A glutamate on a strand of the glycine cleavage system H protein sits among the residues this nanobody is modelled to cover, in a site that mixes acidic side chains with hydrophobic patches. The structures and binding effects described here may be plausible, but all are computed rather than measured.

The target sequence: MSLPQDLLYSKEHEWVKQEDGKLRIGITDFAQDELGDIVFVELPEIGEELKVDDPFGSVESVKTVSELYAPVSGKVVEINDDLEDSPEYVNESPYEKAWMIVIEPSDEKELEELLSAENYEAFIQD

The starting nanobody, numbered sequentially rather than by an antibody scheme: EVQLVESGGGLVQPGGSLRLSCAASGFTFSKYFMYWVRQAPGKGLEWVATINSKGTRTYYVDSVKGRFTISRDNAKKSLYLQMNSLRAEDTAVYYCARHRPGSGFFIGDRVEGLYRGQGTLVTVSS

Here is the predicted structure of the unmutated complex.
Amino acid sequence: MSLPQDLLYSKEHEWVKQEDGKLRIGITDFAQDELGDIVFVELPEIGEELKVDDPFGSVESVKTVSELYAPVSGKVVEINDDLEDSPEYVNESPYEKAWMIVIEPSDEKELEELLSAENYEAFIQD
Amino acid sequence: EVQLVESGGGLVQPGGSLRLSCAASGFTFSKYFMYWVRQAPGKGLEWVATINSKGTRTYYVDSVKGRFTISRDNAKKSLYLQMNSLRAEDTAVYYCARHRPGSGFFIGDRVEGLYRGQGTLVTVSS
Repeated sequence: MSLPQDLLYSKEHEWVKQEDGKLRIGITDFAQDELGDIVFVELPEIGEELKVDDPFGSVESVKTVSELYAPVSGKVVEINDDLEDSPEYVNESPYEKAWMIVIEPSDEKELEELLSAENYEAFIQD
Repeated sequence: EVQLVESGGGLVQPGGSLRLSCAASGFTFSKYFMYWVRQAPGKGLEWVATINSKGTRTYYVDSVKGRFTISRDNAKKSLYLQMNSLRAEDTAVYYCARHRPGSGFFIGDRVEGLYRGQGTLVTVSS
């Protein structure tokens, strides 16, 4: 699966989509492929305040469990409830069906620290 | 800054029990998964156990299942490992560990990328 070119990426393998002043967040195709089959997703509550690099949730695969980290600071305004019943969407559709949270960013300058698709691709290769 | 201080190691006979403790400071302990990892003489680091931030989900390497119990007390910022039915192959330096942000690769077996303390030596010998 090729990397969407209009997203920003973290070194913790989260993607960020800018939508009307809000940020939609999930994990990359690379991340789901490394984890293997996802069997459980834990997400925060709506209204939770996050600082950059705070854990906001977790994913559990048949191989391991991994924490999810906030790529930017903000307040959680939406969560994807479908992932509790259908965690396999993380494997099947990481950039579309398997978005995880939407936040209202508190410091938009933090987006400048995120990677472009080209820089993320270079980061994950070797 | 993240500080993790392990204690409770010592010499114990096969079949015996030992309880390790870890005092954490420098971060919001209750937000993070915590890990125990160990290093046997002449061997690499081995993941032993994981506990989620709330202490409601636990995970173990197969070789310790049924014998070791990971737990945490978020009010005391403390992590524990109860080790029962100890065997000679459990001899190792045991480390309390936490995820290190910005390591770049945390998926799969990533024990080398974790913050860890100085360790506490457990020797299982007649």

Each mutant alters the nanobody and is compared with the current lead, initially this starting design.

Would you expect Tyr32Leu in CDR1 to loosen the nanobody's hold? No, the predicted hold is about the same, and the lead stands. Tyrosine rests against target Pro55 and leucine does too, so this contact seems not to require an aromatic ring.

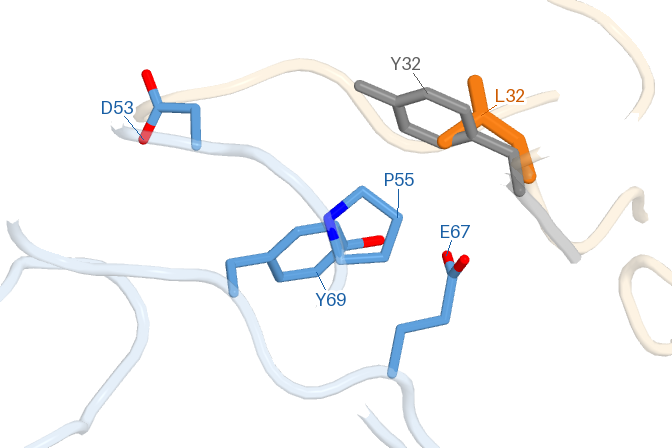
Tyr32Leu beside target Pro55 and Tyr69, with the old side chain gray, the new one orange and target residues blue. Here and below, any dashes link polar atoms that lie close in one sampled model; the text follows the consensus of the predictions, so the two can differ.

Does binding survive Tyr59Asp in CDR2 intact? No, it is predicted to weaken. Tyrosine hydrogen-bonds to target Glu60 and lies against both Glu60 and Val65, whereas aspartate only grazes target Lys63. Binder Arg57 also loses its contact with target Phe40. A short acid probably suits this acidic neighbourhood poorly, and Tyr59 stays.

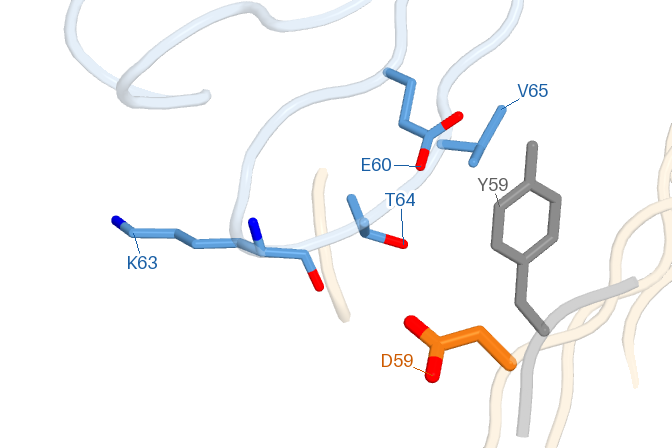
Tyr59Asp with target Glu60, Lys63 and Val65.

Is Phe33Tyr in CDR1 with Ile107Tyr in CDR3 affinity-enhancing, affinity-reducing or neutral? Affinity-reducing, by prediction, so both are dropped. Tyr33 adds hydrogen bonds to target Glu42 and Ser58 but gives up Val65. Tyr107 loses the isoleucine's close fit against target Glu34 and Leu35. The new polar contacts may not repay the lost packing, though neither mutation can be blamed alone.

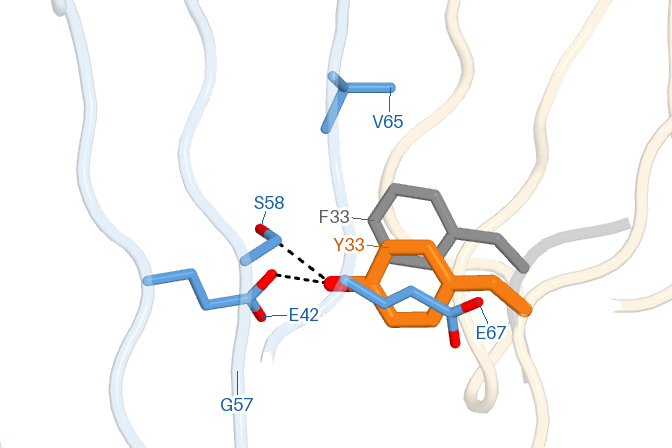
Phe33Tyr with target Glu42, Ser58, Val65 and Glu67.

How would you describe the impact of Phe33Leu on binding? Positive, as modelled, and this mutant becomes the current lead. Leucine keeps the backbone hydrogen bond and packing with target Glu67 while letting go of Ser58 and Val65. Binder Asn52 gains a hydrogen bond to target Glu42, so the smaller side chain may let CDR2 settle closer.

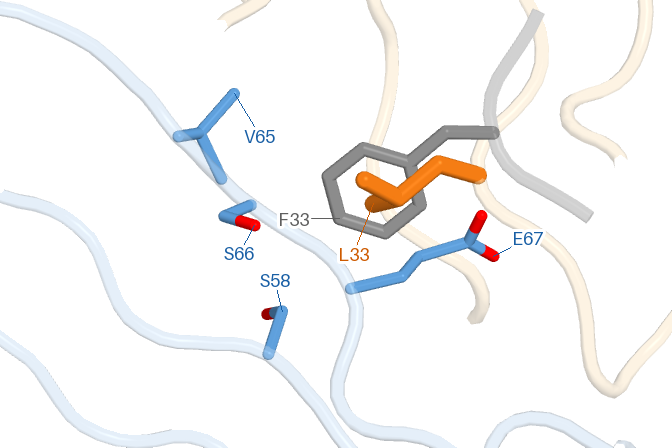
Phe33Leu with target Ser58, Val65 and Glu67.

Would you expect Ser30Arg in CDR1 with Arg100Lys in CDR3 to loosen the hold? No, the pair is predicted to tighten it, and both are carried forward. Ser30 has no lasting partner, but arginine forms a salt bridge with target Glu48. Binder Lys31 gains one too, and binder Lys54 engages target Glu42. Position 100 only brushes target Tyr69 either way. The contacts point toward Arg30, although this mutant does not separate the two mutations.

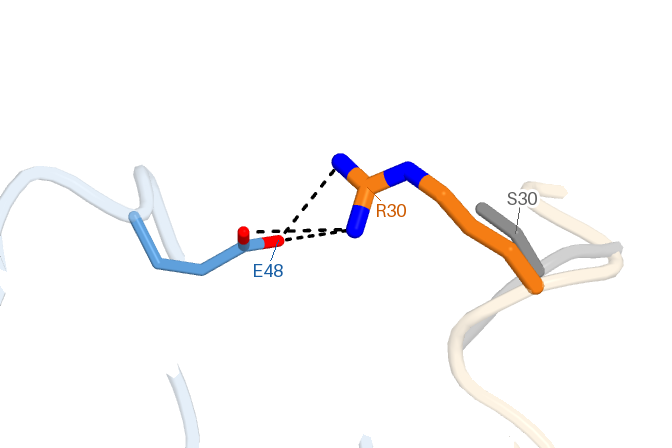
Ser30Arg with target Glu48.

Does binding survive Phe105Tyr in CDR3 intact? Yes, predicted binding is essentially unchanged, and the lead keeps Phe105. Phenylalanine nestles against target His13, Ala31 and Glu34, while tyrosine merely skims His13. Binder Lys54 also loses a hydrogen bond to the backbone of target Leu43. The contacts do not explain why these losses cost so little.

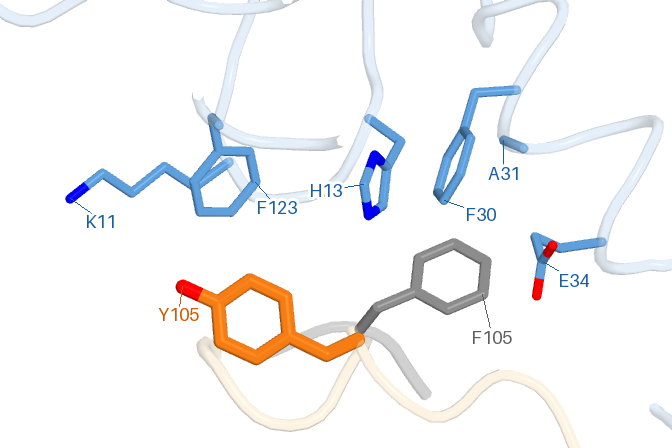
Phe105Tyr with target His13, Phe30, Ala31 and Glu34.

Should His99Ser in CDR3 be classed as enhancing, reducing or neutral? It enhances computed affinity and joins the current lead. Histidine hardly meets target Glu67 and Tyr69, but serine hydrogen-bonds to both. Further along the loop, Pro101 meets target Glu12, the Phe105 backbone bonds to target Ser66, and Phe106 reaches target Lys63. A small hydroxyl-bearing residue seems to let CDR3 seat more closely.

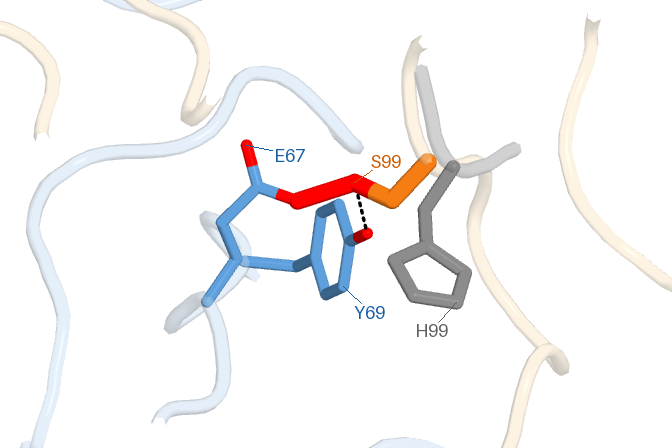
His99Ser with target Glu67 and Tyr69.

What is the impact of Leu33Phe together with Ser99Val? Strongly negative in the prediction, so neither is kept. Valine has no hydroxyl and forfeits the hydrogen bonds to target Glu67 and Tyr69. Phenylalanine loses target Val65, which Leu33 contacts in the current lead, and binder Ser53 and Lys54 lose their bonds to target Glu42. Both mutations add bulk near Glu67 and may crowd it, but their shares of the damage are unknown.

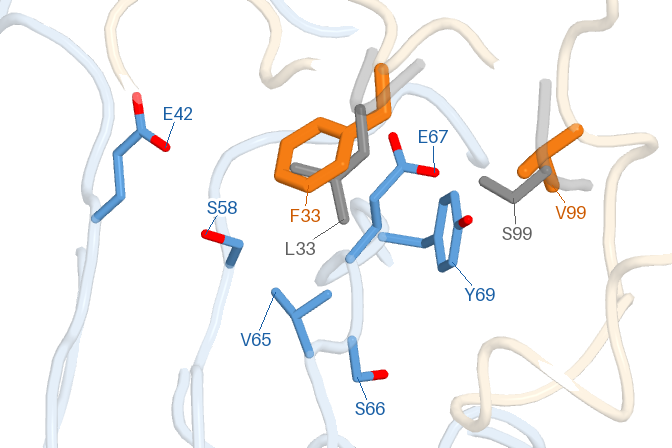
Leu33Phe and Ser99Val with target Glu42, Val65, Glu67 and Tyr69.

Would you expect Asn52Ser in CDR2 to loosen the grip? Yes, the modelled grip loosens, and Asn52 stays. Asparagine lies against target Glu42 and hydrogen-bonds to it, whereas serine scarcely reaches it. The backbone bond from binder Lys54 to that glutamate also disappears. Serine is polar but probably too short here.

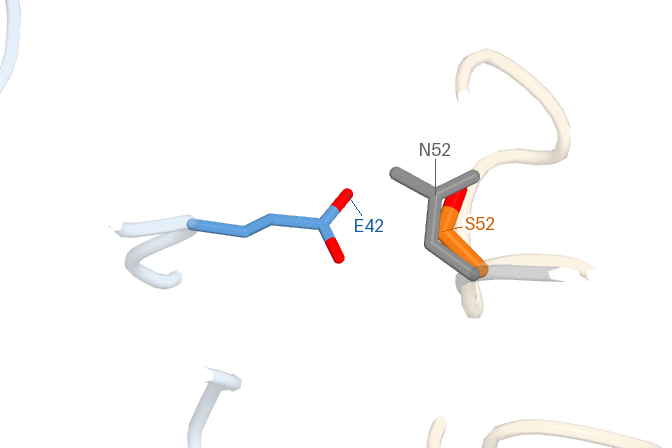
Asn52Ser with target Glu42.

Does binding come through Arg57Thr in CDR2 intact? No, it is expected to weaken, and the lead is unchanged. Arginine leans on target Phe40 and forms a salt bridge with Glu60. Threonine, short and uncharged, makes only faint contact with either. A new hydrogen bond from binder Arg110 to target Ser66 apparently cannot compensate.

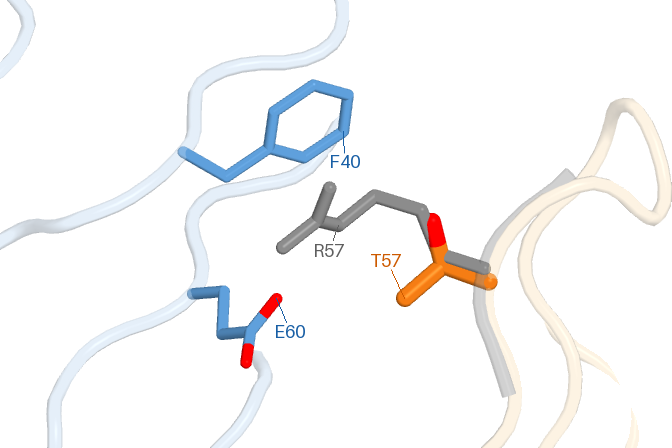
Arg57Thr with target Phe40 and Glu60.

Is Phe105Ile affinity-enhancing, affinity-reducing or neutral? It reduces predicted affinity and is discarded. In the current lead, phenylalanine fits among target His13, Phe30, Ala31, Glu34 and Leu35, with a backbone bond to Ser66. Isoleucine retains just a glancing contact with Ser66. Since tyrosine is tolerated in an earlier lead, an aromatic ring may matter more than hydrophobicity alone.

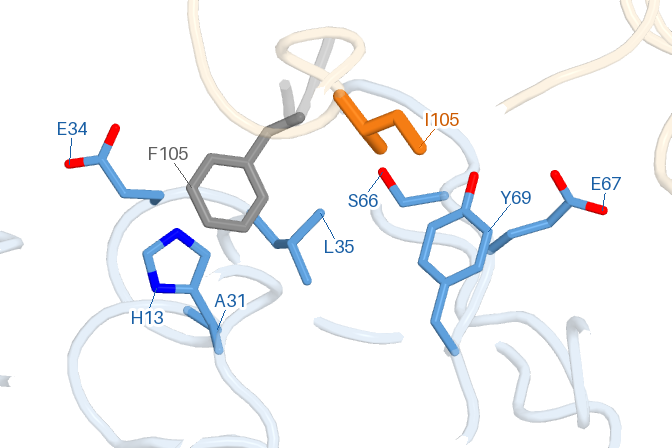
Phe105Ile with target His13, Ala31, Glu34, Leu35 and Ser66.

How would you describe the effect of Tyr32Arg with Lys100Ser? Negative, according to the prediction, so the lead stands. Arg32 keeps target Pro55 and adds a salt bridge to Glu67, but Ser100 loses the backbone hydrogen bond to target Tyr69. Binder Phe105 also slips from target Phe30 and Glu34. Either mutation could be responsible, and an extra salt bridge is no guarantee of improvement.

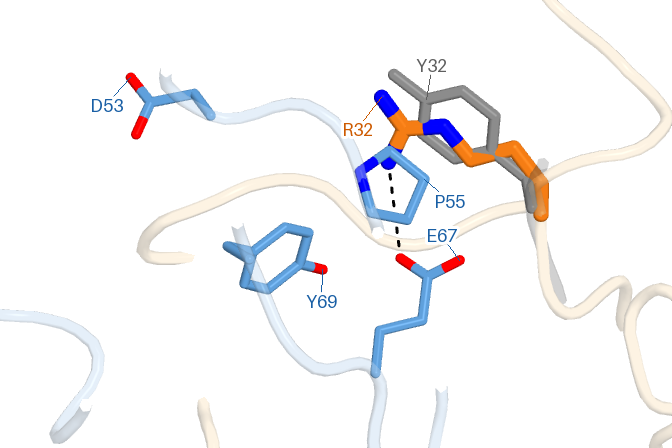
Tyr32Arg with target Asp53, Pro55, Glu67 and Tyr69.

Would you expect Ser53Lys in CDR2 with Lys100Ile to loosen the hold? Yes, the computed hold loosens, and both are left behind. Lys53 replaces serine's hydrogen bond to target Glu42 with a backbone bond and packing, and also bonds to the backbone of target Phe56. Ile100 loses the backbone bond to target Tyr69. That loss echoes the previous mutant and may matter, but neither pair isolates it.

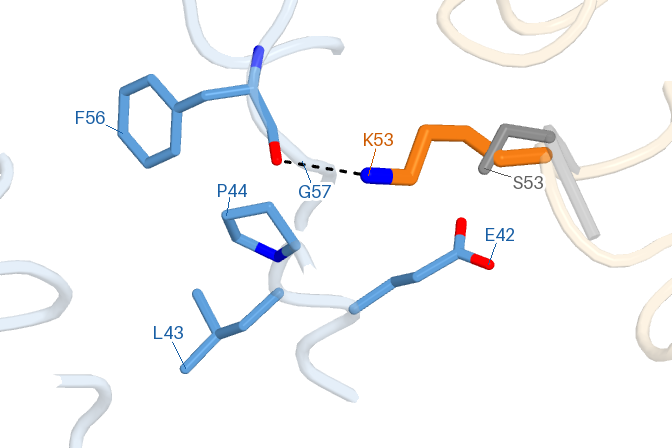
Ser53Lys with target Glu42 and Phe56.

Does binding survive the reversion Lys100Arg intact? Yes, it is predicted to be about the same, and Lys100 remains. Arginine also gives up the backbone bond to target Tyr69, so that bond alone is unlikely to explain the two preceding results. The tie further suggests that Ser30Arg supplies the gain in its earlier pairing with Arg100Lys.

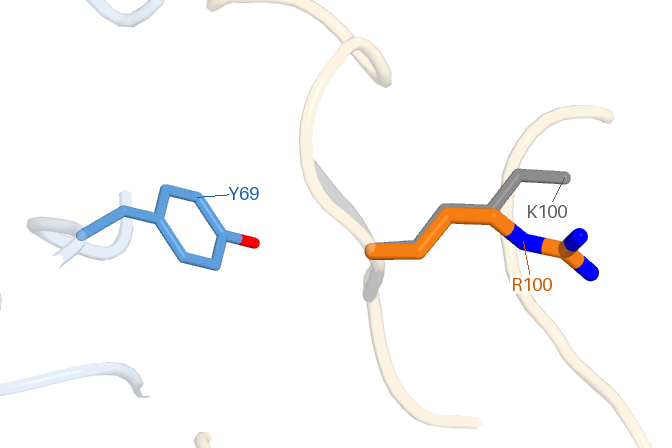
Lys100Arg with target Tyr69.

Does Pro101Phe in CDR3 count as enhancing, reducing or neutral? It reduces modelled affinity, so proline stays. Both residues sit against target Glu12, Asp53 and Tyr69. With phenylalanine, however, binder Gly102 loses its backbone bond to target Glu12, and Phe105 leaves target Phe30 and Glu34, even as Phe106 gains contacts on that helix. Proline's rigidity probably helps position its neighbours.

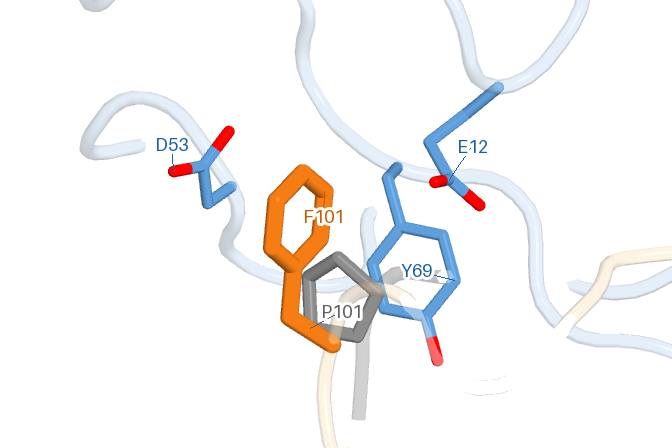
Pro101Phe with target Glu12, Asp53 and Tyr69.

What impact does Ser99Leu have on binding? A negative one, as computed, and serine is retained. Leucine loses the hydrogen bonds to target Glu67 and Tyr69, and the backbone bond from binder Phe105 to target Ser66 goes too. Alongside histidine and valine, this suggests that the position favors both small size and a hydroxyl.

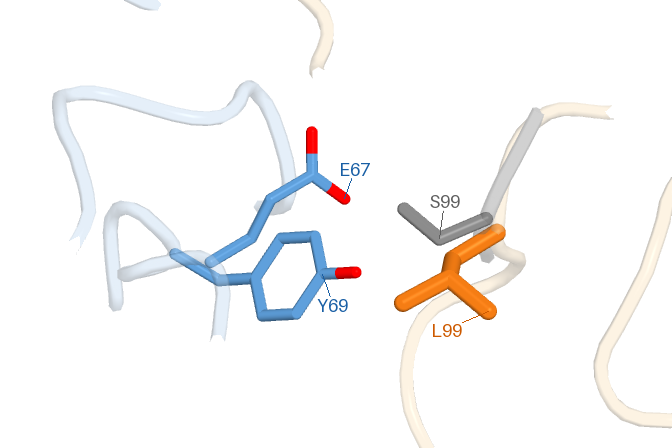
Ser99Leu with target Glu67 and Tyr69.

Which design comes out best overall? The one carrying Ser30Arg, Phe33Leu, His99Ser and Arg100Lys. It is predicted to bind far better than the start, with a confidently modelled interface.

Its sequence: EVQLVESGGGLVQPGGSLRLSCAASGFTFRKYLMYWVRQAPGKGLEWVATINSKGTRTYYVDSVKGRFTISRDNAKKSLYLQMNSLRAEDTAVYYCARSKPGSGFFIGDRVEGLYRGQGTLVTVSS

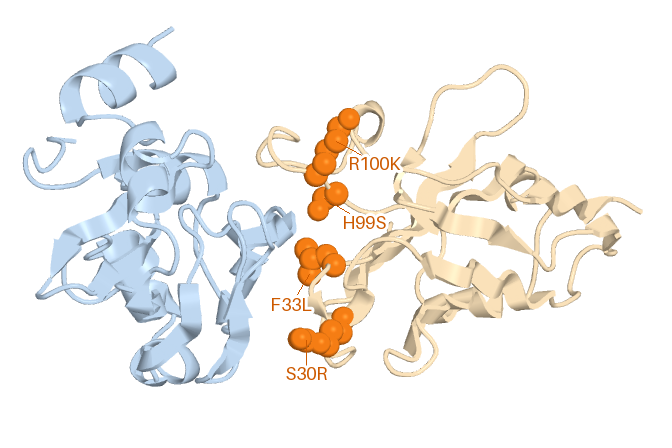
The final complex, with the target pale blue, the binder pale orange and the side chains that differ from the start as orange spheres.

What does this target want from a binder? The predictions favor long, positive side chains where they can reach its acids: binder Arg30 at target Glu48, Lys31 at Glu48 and Asp54, Lys54 at Glu45, and Arg57 at Glu60. They also favor hydrogen-bonding groups of suitable length, with binder Ser99 at target Glu67 and Tyr69, Asn52 at Glu42, and Tyr59 at Glu60. For packing, they prefer leucine at binder position 33, proline at 101 and an aromatic ring at 105 against the target's helix. Position 32 tolerates leucine, and position 100 takes lysine or arginine.

The predictions argue against larger hydrophobic residues at binder position 99, an acid at 59, shorter side chains at 52 and 57, and new polar contacts that come at the expense of existing packing.